Engineer: What surface of the target does this binder cover?

Analyst: The target is a DUF6233 domain-containing protein from Streptomyces. The 88-residue minibinder lies along an extended stretch near its N-terminus and across a patch of strands, loops and a helix. Structures and binding changes alike are computed by a model, not measured.

Engineer: Here is the target sequence: MGSGVSGSGCGVWVSRWVASRATFEHVSEPSVPRVTVTLPGGRTTPGRLNTRRRDADGRWWYEVVIAVPAAAVQPVDGEDYAQVPTECAPVKEWVLQSFPSGQSERRAVVLHRAGCWAAKRNLEAVDSDMAAVFIKEGWATACGGCEPEPKRTRRS

And the starting binder, our first parent sequence: GYEVELEIEQIIERVYTESGRLYLVFKNIFKIRVTSPSGKVVFNSELDLIVVYPGEVTEETWKEVERRVKETAEEFVEETLEEVEKLQ

The two are predicted to dock like this:
Amino acid sequence: MGSGVSGSGCGVWVSRWVASRATFEHVSEPSVPRVTVTLPGGRTTPGRLNTRRRDADGRWWYEVVIAVPAAAVQPVDGEDYAQVPTECAPVKEWVLQSFPSGQSERRAVVLHRAGCWAAKRNLEAVDSDMAAVFIKEGWATACGGCEPEPKRTRRS
Amino acid sequence: GYEVELEIEQIIERVYTESGRLYLVFKNIFKIRVTSPSGKVVFNSELDLIVVYPGEVTEETWKEVERRVKETAEEFVEETLEEVEKLQ
């Protein structure tokens, strides 16, 4: 099987192992604690506890935010919904590109704008939050050609 | 003949961003080494395959990461052998 390498023999063996570990977390605490809500019929759904309220009779009421399909929601006549914010899934405007390196440098991951002509192989599309993390942590460097400047999203 | 060794290390990081979203970052580190018949290392290279998923690990997440690791390993070995051949 050395016939595929002209003028030399090449033996190939592969030692493979996979190590999985949780080594580091960037933590930004959630602002609203989570709950499990039991719906009519016994099904449960995740929700966020917004307010605990005690009524005049001493009963506790929990005001909880849950997500439902839009089809399950009916507008109320006379209400103004213009102020309700629209949130879209984060757009993956950036790509991370990994390069083989003879210097074994972890900085061999480069951030590009999505669609950068220099971004060819070993790509991972990411949103602005993660792009900013990769730059801040030094896990990637910015492409000199497309000069990406991701901005972090803040909760309000 | 020449010997090619590939080692793969996986590091998983859980990242909560300032927006409060959780991401899993899989850092799959491929280290390849080509050794001559005399035992001298003649080529050495490292590649990071970065995979980012929102949310917690699922079975589908693990299967997709495994698929990408296998695909990248095969490509990295092939590319390395091509590079070593050029050096001959």

Take the binder mutations G1Y, Y2K, E9D and E46L: keep or toss, binding-wise?

Analyst: Either; predicted binding is unaffected, so the parent stays. On the binder's third strand, Leu46 loses glutamate's packing on target Ser104 but retains the backbone pairing with Ser101, which needs no particular side chain. Binder position 2 loses its pairing with target Gly11, and the new residues at 1, 2 and 9 only graze the target.

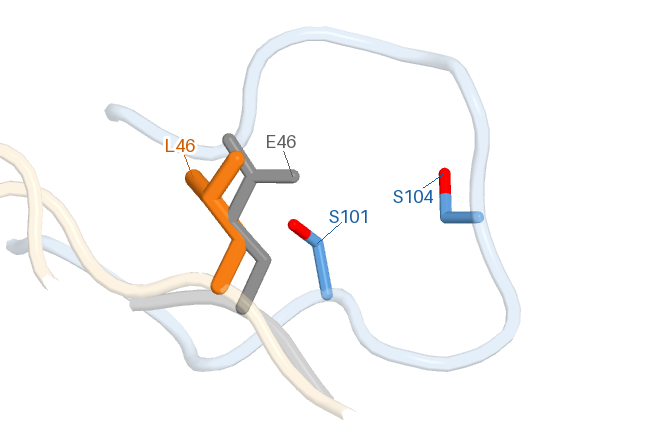
E46L beside target Ser101 and Ser104, with the old side chain gray, the new one orange and target residues blue. These views use one predicted model apiece and draw its polar contacts as dashes; the text goes by what most predictions agree on, which may be fewer bonds.

Engineer: Does the design with E13K and Y16H gain or lose affinity?

Analyst: Neither; predicted affinity is about the same. Both sit on the binder's first strand, and the pose shifts. Lys13 still rests on target Trp139 and adds a salt bridge to Glu25, while His16 gives up tyrosine's backbone pairing with target His26 and packing on Val27. Gain and loss may cancel.

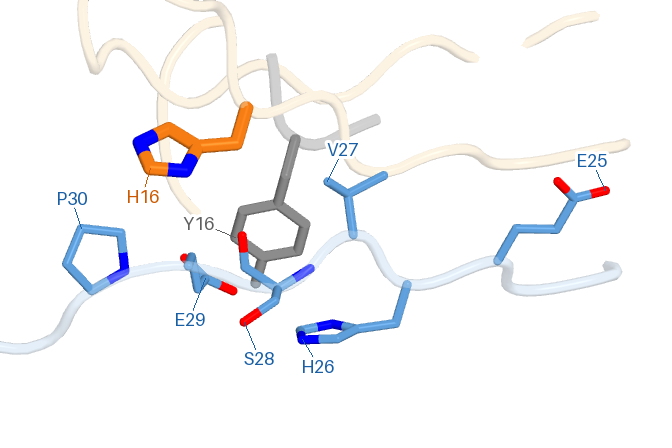
Y16H with target residues Glu25 through Pro30.

Engineer: True or false: the design with E9R, Y23M, N44D and L49M binds less tightly than the parent sequence.

Analyst: True, it is predicted to bind less tightly. Tyr23, on the binder's second strand, hydrogen-bonds to target Asp127 and packs against it and Met130. Methionine, lacking the hydroxyl, keeps only the Met130 contact. The other three positions have little target contact, so Y23M is the likeliest cause, though it isn't isolated.

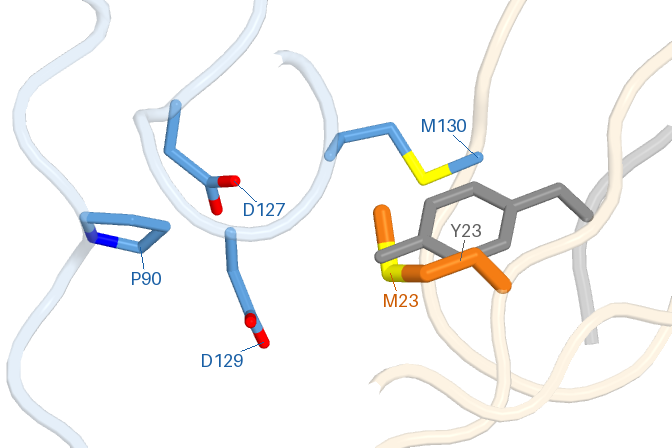
Y23M near target Asp127, Asp129 and Met130.

Engineer: Describe how the design with I12F, G20I, K27F and R68K binds compared with the parent.

Analyst: In the model, much as the parent does. Binder Phe12 trades contacts with target Ser20 and Arg21 for packing on Thr23, and binder Ile20 reaches target Pro30. Phe27 lies on target Trp139 as lysine did, and Lys68, on the binder's helix, preserves the salt bridge to target Glu124.

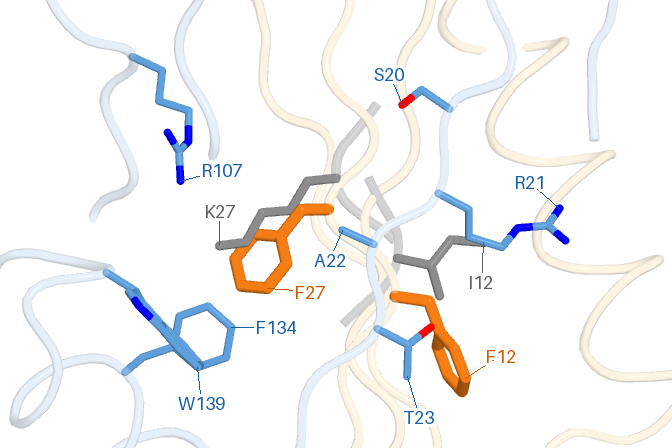
I12F and K27F with target residues including Ser20, Thr23, Phe134 and Trp139.

Engineer: Do E3K, K27R, K40V and E79S improve binding over the parent?

Analyst: No, predicted binding is on a par. Binder Arg27 is another long side chain on target Trp139, and positions 3 and 40 make no lasting contact. Ser79 drops the helix's salt bridge to target Arg121, suggesting that bridge contributes little.

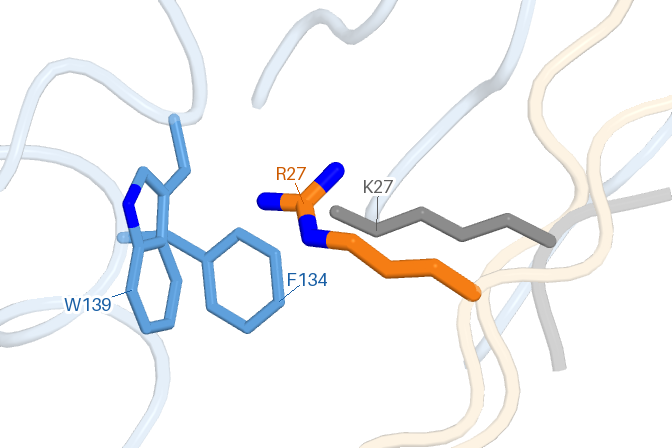
K27R beside target Phe134 and Trp139.

Engineer: Following R14L, Y16K, S45T and E79S, how does the binder compare?

Analyst: It is expected to bind comparably, in a shifted pose. Binder Leu14 packs on target Val27 instead of Glu25, and Lys16 swaps tyrosine's contacts for a salt bridge to target Glu29. Thr45 only skims the target, and the Arg121 bridge again goes without evident cost.

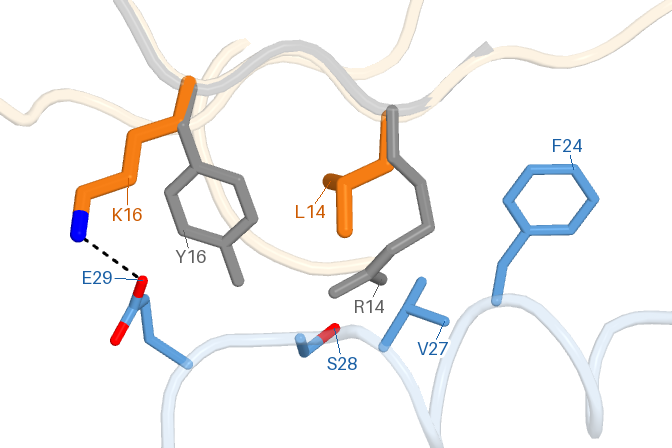
Y16K and R14L near target Phe24, Val27 and Glu29, with the old binder laid onto the new pose.

Engineer: Q10H, E13R, T17S and E79A: keep or toss?

Analyst: Either; computed binding hardly changes, so the parent stays. The pose shifts, and binder His10, replacing a loosely placed glutamine, hydrogen-bonds to target Ser20 and pairs with the backbone of Arg21 and Thr23. Binder Arg13 bridges to target Glu25, and Ser17 keeps a hydroxyl on target Asp129. Losses may offset this, including the bridges from binder Arg21 to Asp129 and from position 79 to Arg121.

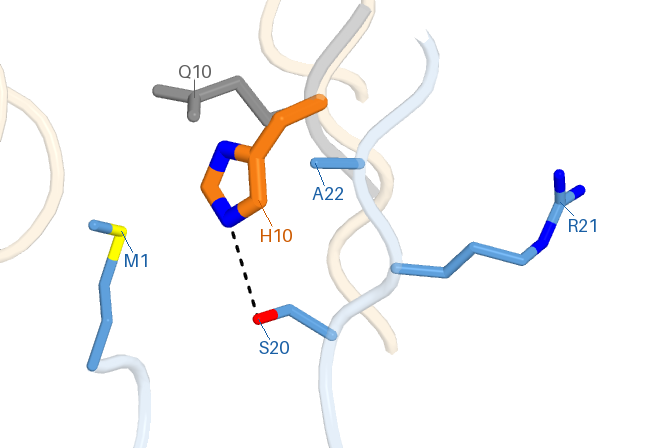
Q10H with target Met1, Ser20, Arg21 and Ala22, with the old binder laid onto the new pose.

Engineer: Do L6I, E7R, E18F and Y23K gain or lose affinity?

Analyst: They lose a great deal of predicted affinity, and the model finds no reliable placement, so only the old contacts offer clues. Binder Glu18, in a loop, formed a salt bridge with target Arg154, which phenylalanine cannot do. Lys23 removes the ring and hydroxyl that met target Met130 and Asp127. Binder Leu6 packed on target Val14, while Glu7 was peripheral. The blame can't be apportioned.

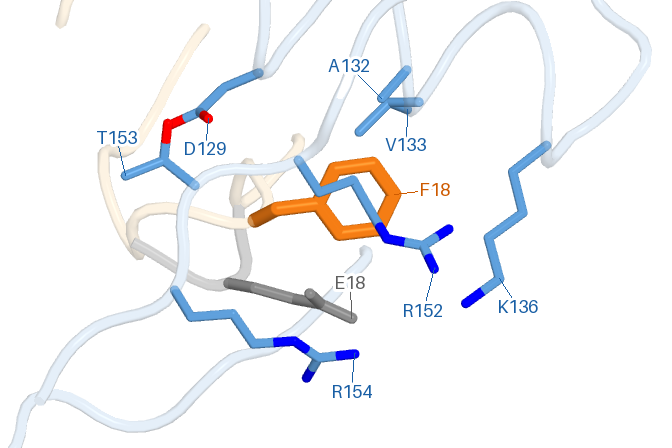
E18F near target Arg152, Thr153 and Arg154, with the variant laid onto the earlier design's pose.

Engineer: True or false: E18H, G20I, E46G and V52N make binding less tight.

Analyst: True, far less tight by prediction, again with no trustworthy pose. The binder's acid at 18 is gone once more. Asn52 puts a polar amide where valine packed against target Val126, Met130 and Phe134, and Gly46 may loosen the strand that pairs with target Ser101. Any could matter; G20I, tolerated earlier, is less suspect.

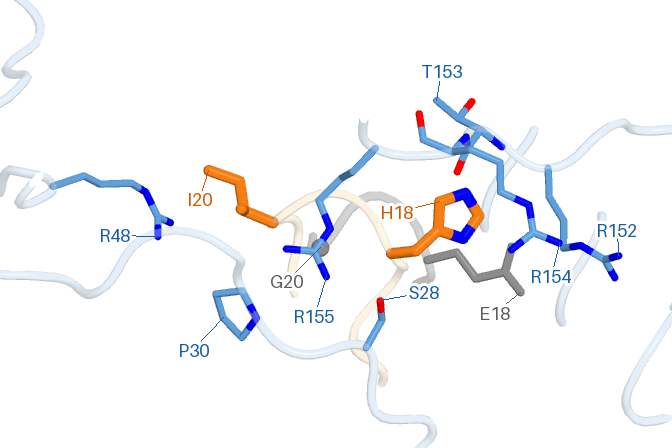
E18H and G20I near target Ser28, Pro30 and Arg154, with the variant laid onto the earlier design's pose.

Engineer: Describe how the design with R14I and K27R binds.

Analyst: About as the parent does, in the prediction. Binder Ile14 packs on target Phe24 rather than Glu25, and Arg27 now only brushes target Trp139. Position 14 seems permissive, having accepted two hydrophobic replacements.

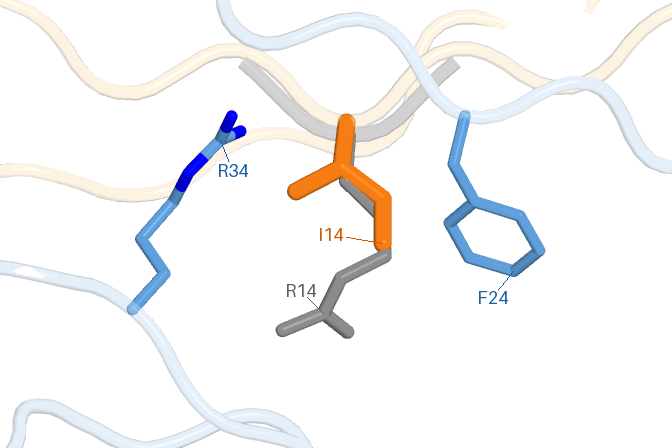
R14I near target Phe24 and Arg34, with the old binder laid onto the new pose.

Engineer: Do Y16T and S45Q improve binding?

Analyst: Yes, predicted binding improves, and this becomes the parent sequence. The contacts don't explain why. The pose shifts, binder Thr16 loses tyrosine's hold on target His26 and Val27, and Gln45, like serine, only skims target Pro100 and Ser101. Threonine suits β-strands and might steady the binder, but that is conjecture, and neither mutation appears alone.

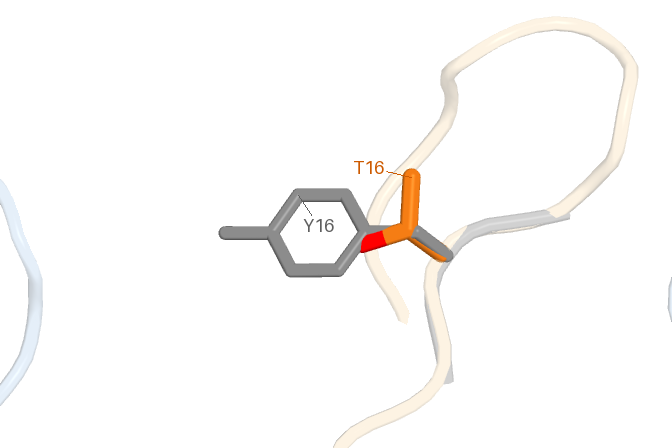
Y16T, with the old binder laid onto the new pose and no target residue close enough to be drawn.

Engineer: Following L6Q, E56P, E75V and V77T, how does it compare with this new parent?

Analyst: It is predicted to bind comparably, with another shift in pose. Binder Leu6 has no stable contact in this parent, and glutamine just grazes target Ser15 to Trp17. Pro56 gives up packing on target Pro30, while the binder's helix positions 75 and 77 stay clear of the target.

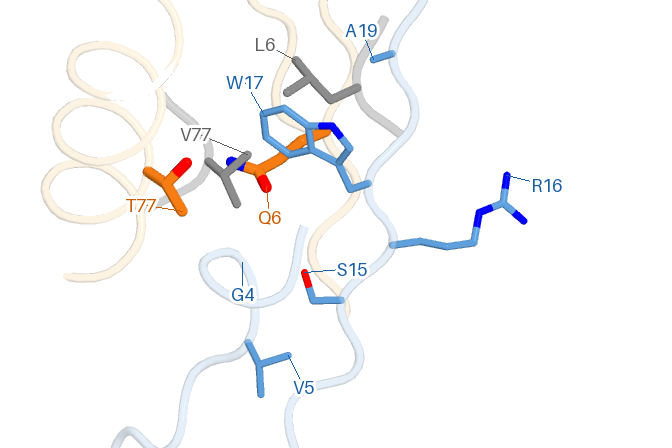
L6Q and V77T with target residues including Ser15, Arg16 and Trp17.

Engineer: L6N, V25S, L47I and R68K: keep or toss?

Analyst: Toss; predicted binding worsens sharply, and the pose moves. On the binder's second strand, Val25 packed on target Phe134, which the small, polar serine scarcely reaches. Binder Ile47 retains the packing on target Ser98 to Pro100, Lys68 keeps its bridge, and Asn6 grazes the target as glutamine did. That points to V25S, without proving it.

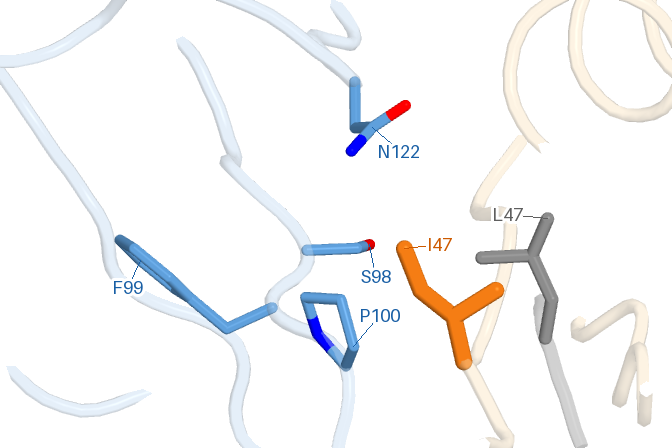
L47I against target Ser98, Phe99, Pro100 and Asn122.

Engineer: Do E13I, L24V, K27M and E46R gain or lose affinity?

Analyst: They gain predicted affinity, giving a new parent sequence with a shifted pose. Binder Ile13 adds target Phe24 to its Trp139 contact, and Met27 extends from Trp139 to Phe134 and Arg107. Replacing two charges with aliphatic chains plausibly suits this aromatic patch. Binder Arg46 keeps the Ser101 pairing and hydrogen-bonds to target Ser104's backbone, despite the like charge of Arg107 nearby. Val24 makes no contact. The gain belongs to the set.

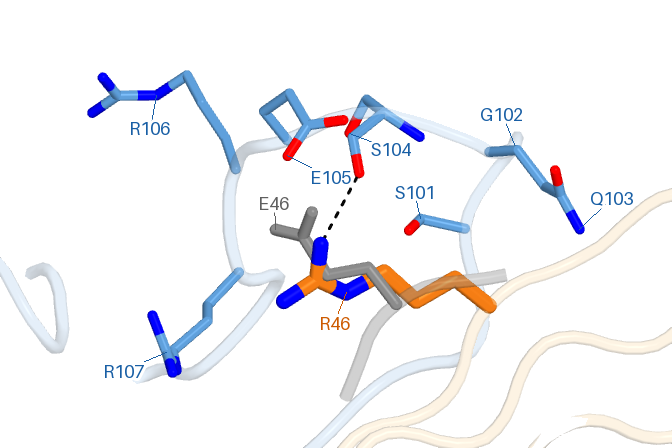
E46R along the target loop from Ser101 to Arg107.

Engineer: True or false: L22E and V51I make binding less tight than in that parent.

Analyst: False; modelled binding is roughly equal, and the parent stays. Both are at the margin: binder Glu22 just reaches target Arg34, which leucine did not, and Ile51 brushes target Glu124 as valine did.

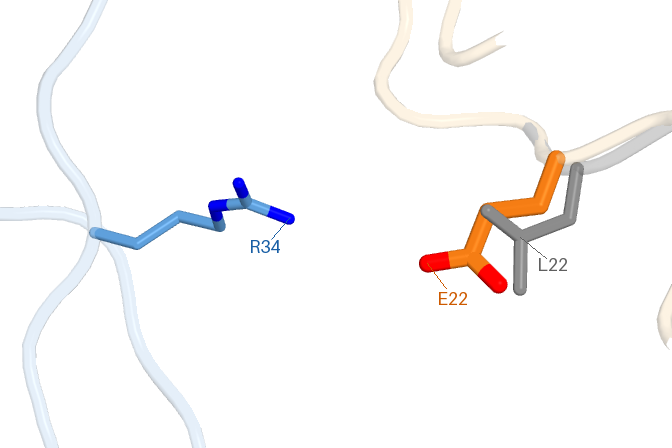
L22E near target Arg34.

Engineer: Describe how the design with I11N, L22E, K31R and P54L binds.

Analyst: It is predicted to bind more tightly, and all four mutations carry forward. On the binder's third strand, Leu54 packs on target Pro90, where proline made no contact. Binder Asn11 loses isoleucine's packing on target Phe24, and neither Glu22 nor Arg31 holds a contact. The added hydrophobic packing is a plausible cause, but P54L isn't isolated.

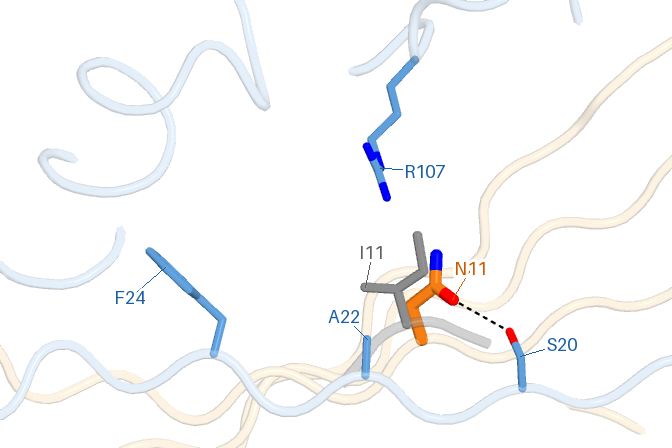
I11N near target Ser20, Ala22, Phe24 and Arg107.

Engineer: Which design is best overall?

Analyst: That last one, with a confidently modelled interface and far better predicted binding than the start. It carries I11N, E13I, Y16T, L22E, L24V, K27M, K31R, S45Q, E46R and P54L.

Its sequence is: GYEVELEIEQNIIRVTTESGREYVVFMNIFRIRVTSPSGKVVFNQRLDLIVVYLGEVTEETWKEVERRVKETAEEFVEETLEEVEKLQ

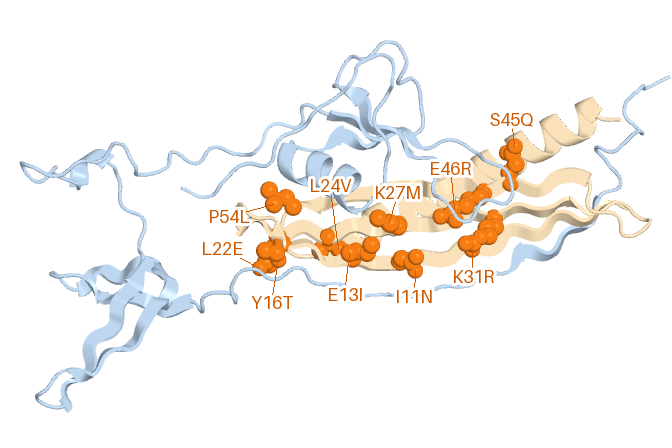
The final complex, with the target pale blue, the binder pale orange and side chains that differ from the start as orange spheres.

Engineer: So what does this target want from a binder?

Analyst: The predictions favor a hydrophobic cover over target Met130, Val133, Phe134 and Trp139, supplied by binder Ile13, Val15, Val25, Met27, Ile50 and Val52. Binder Leu47 on target Pro100 and Leu54 on Pro90 extend the packing.

Around that, they favor matched polar groups: binder Tyr23 for target Asp127; hydroxyls at 17 and 19, plus binder Arg21, for Asp129; and binder Glu18 for Arg152 and Arg154. Binder Asp48 meets target Arg107, and arginine or lysine at 68 meets Glu124. Backbone pairing ties the binder's first strand to target Val12 through Val18, and position 46 to Ser101.

Binder positions 14, 16 and 79 look tolerant. The predictions argue against polar residues at 25 or 52, losing Glu18 or Tyr23, and possibly glycine at 46, though each warning comes from designs with several mutations at once.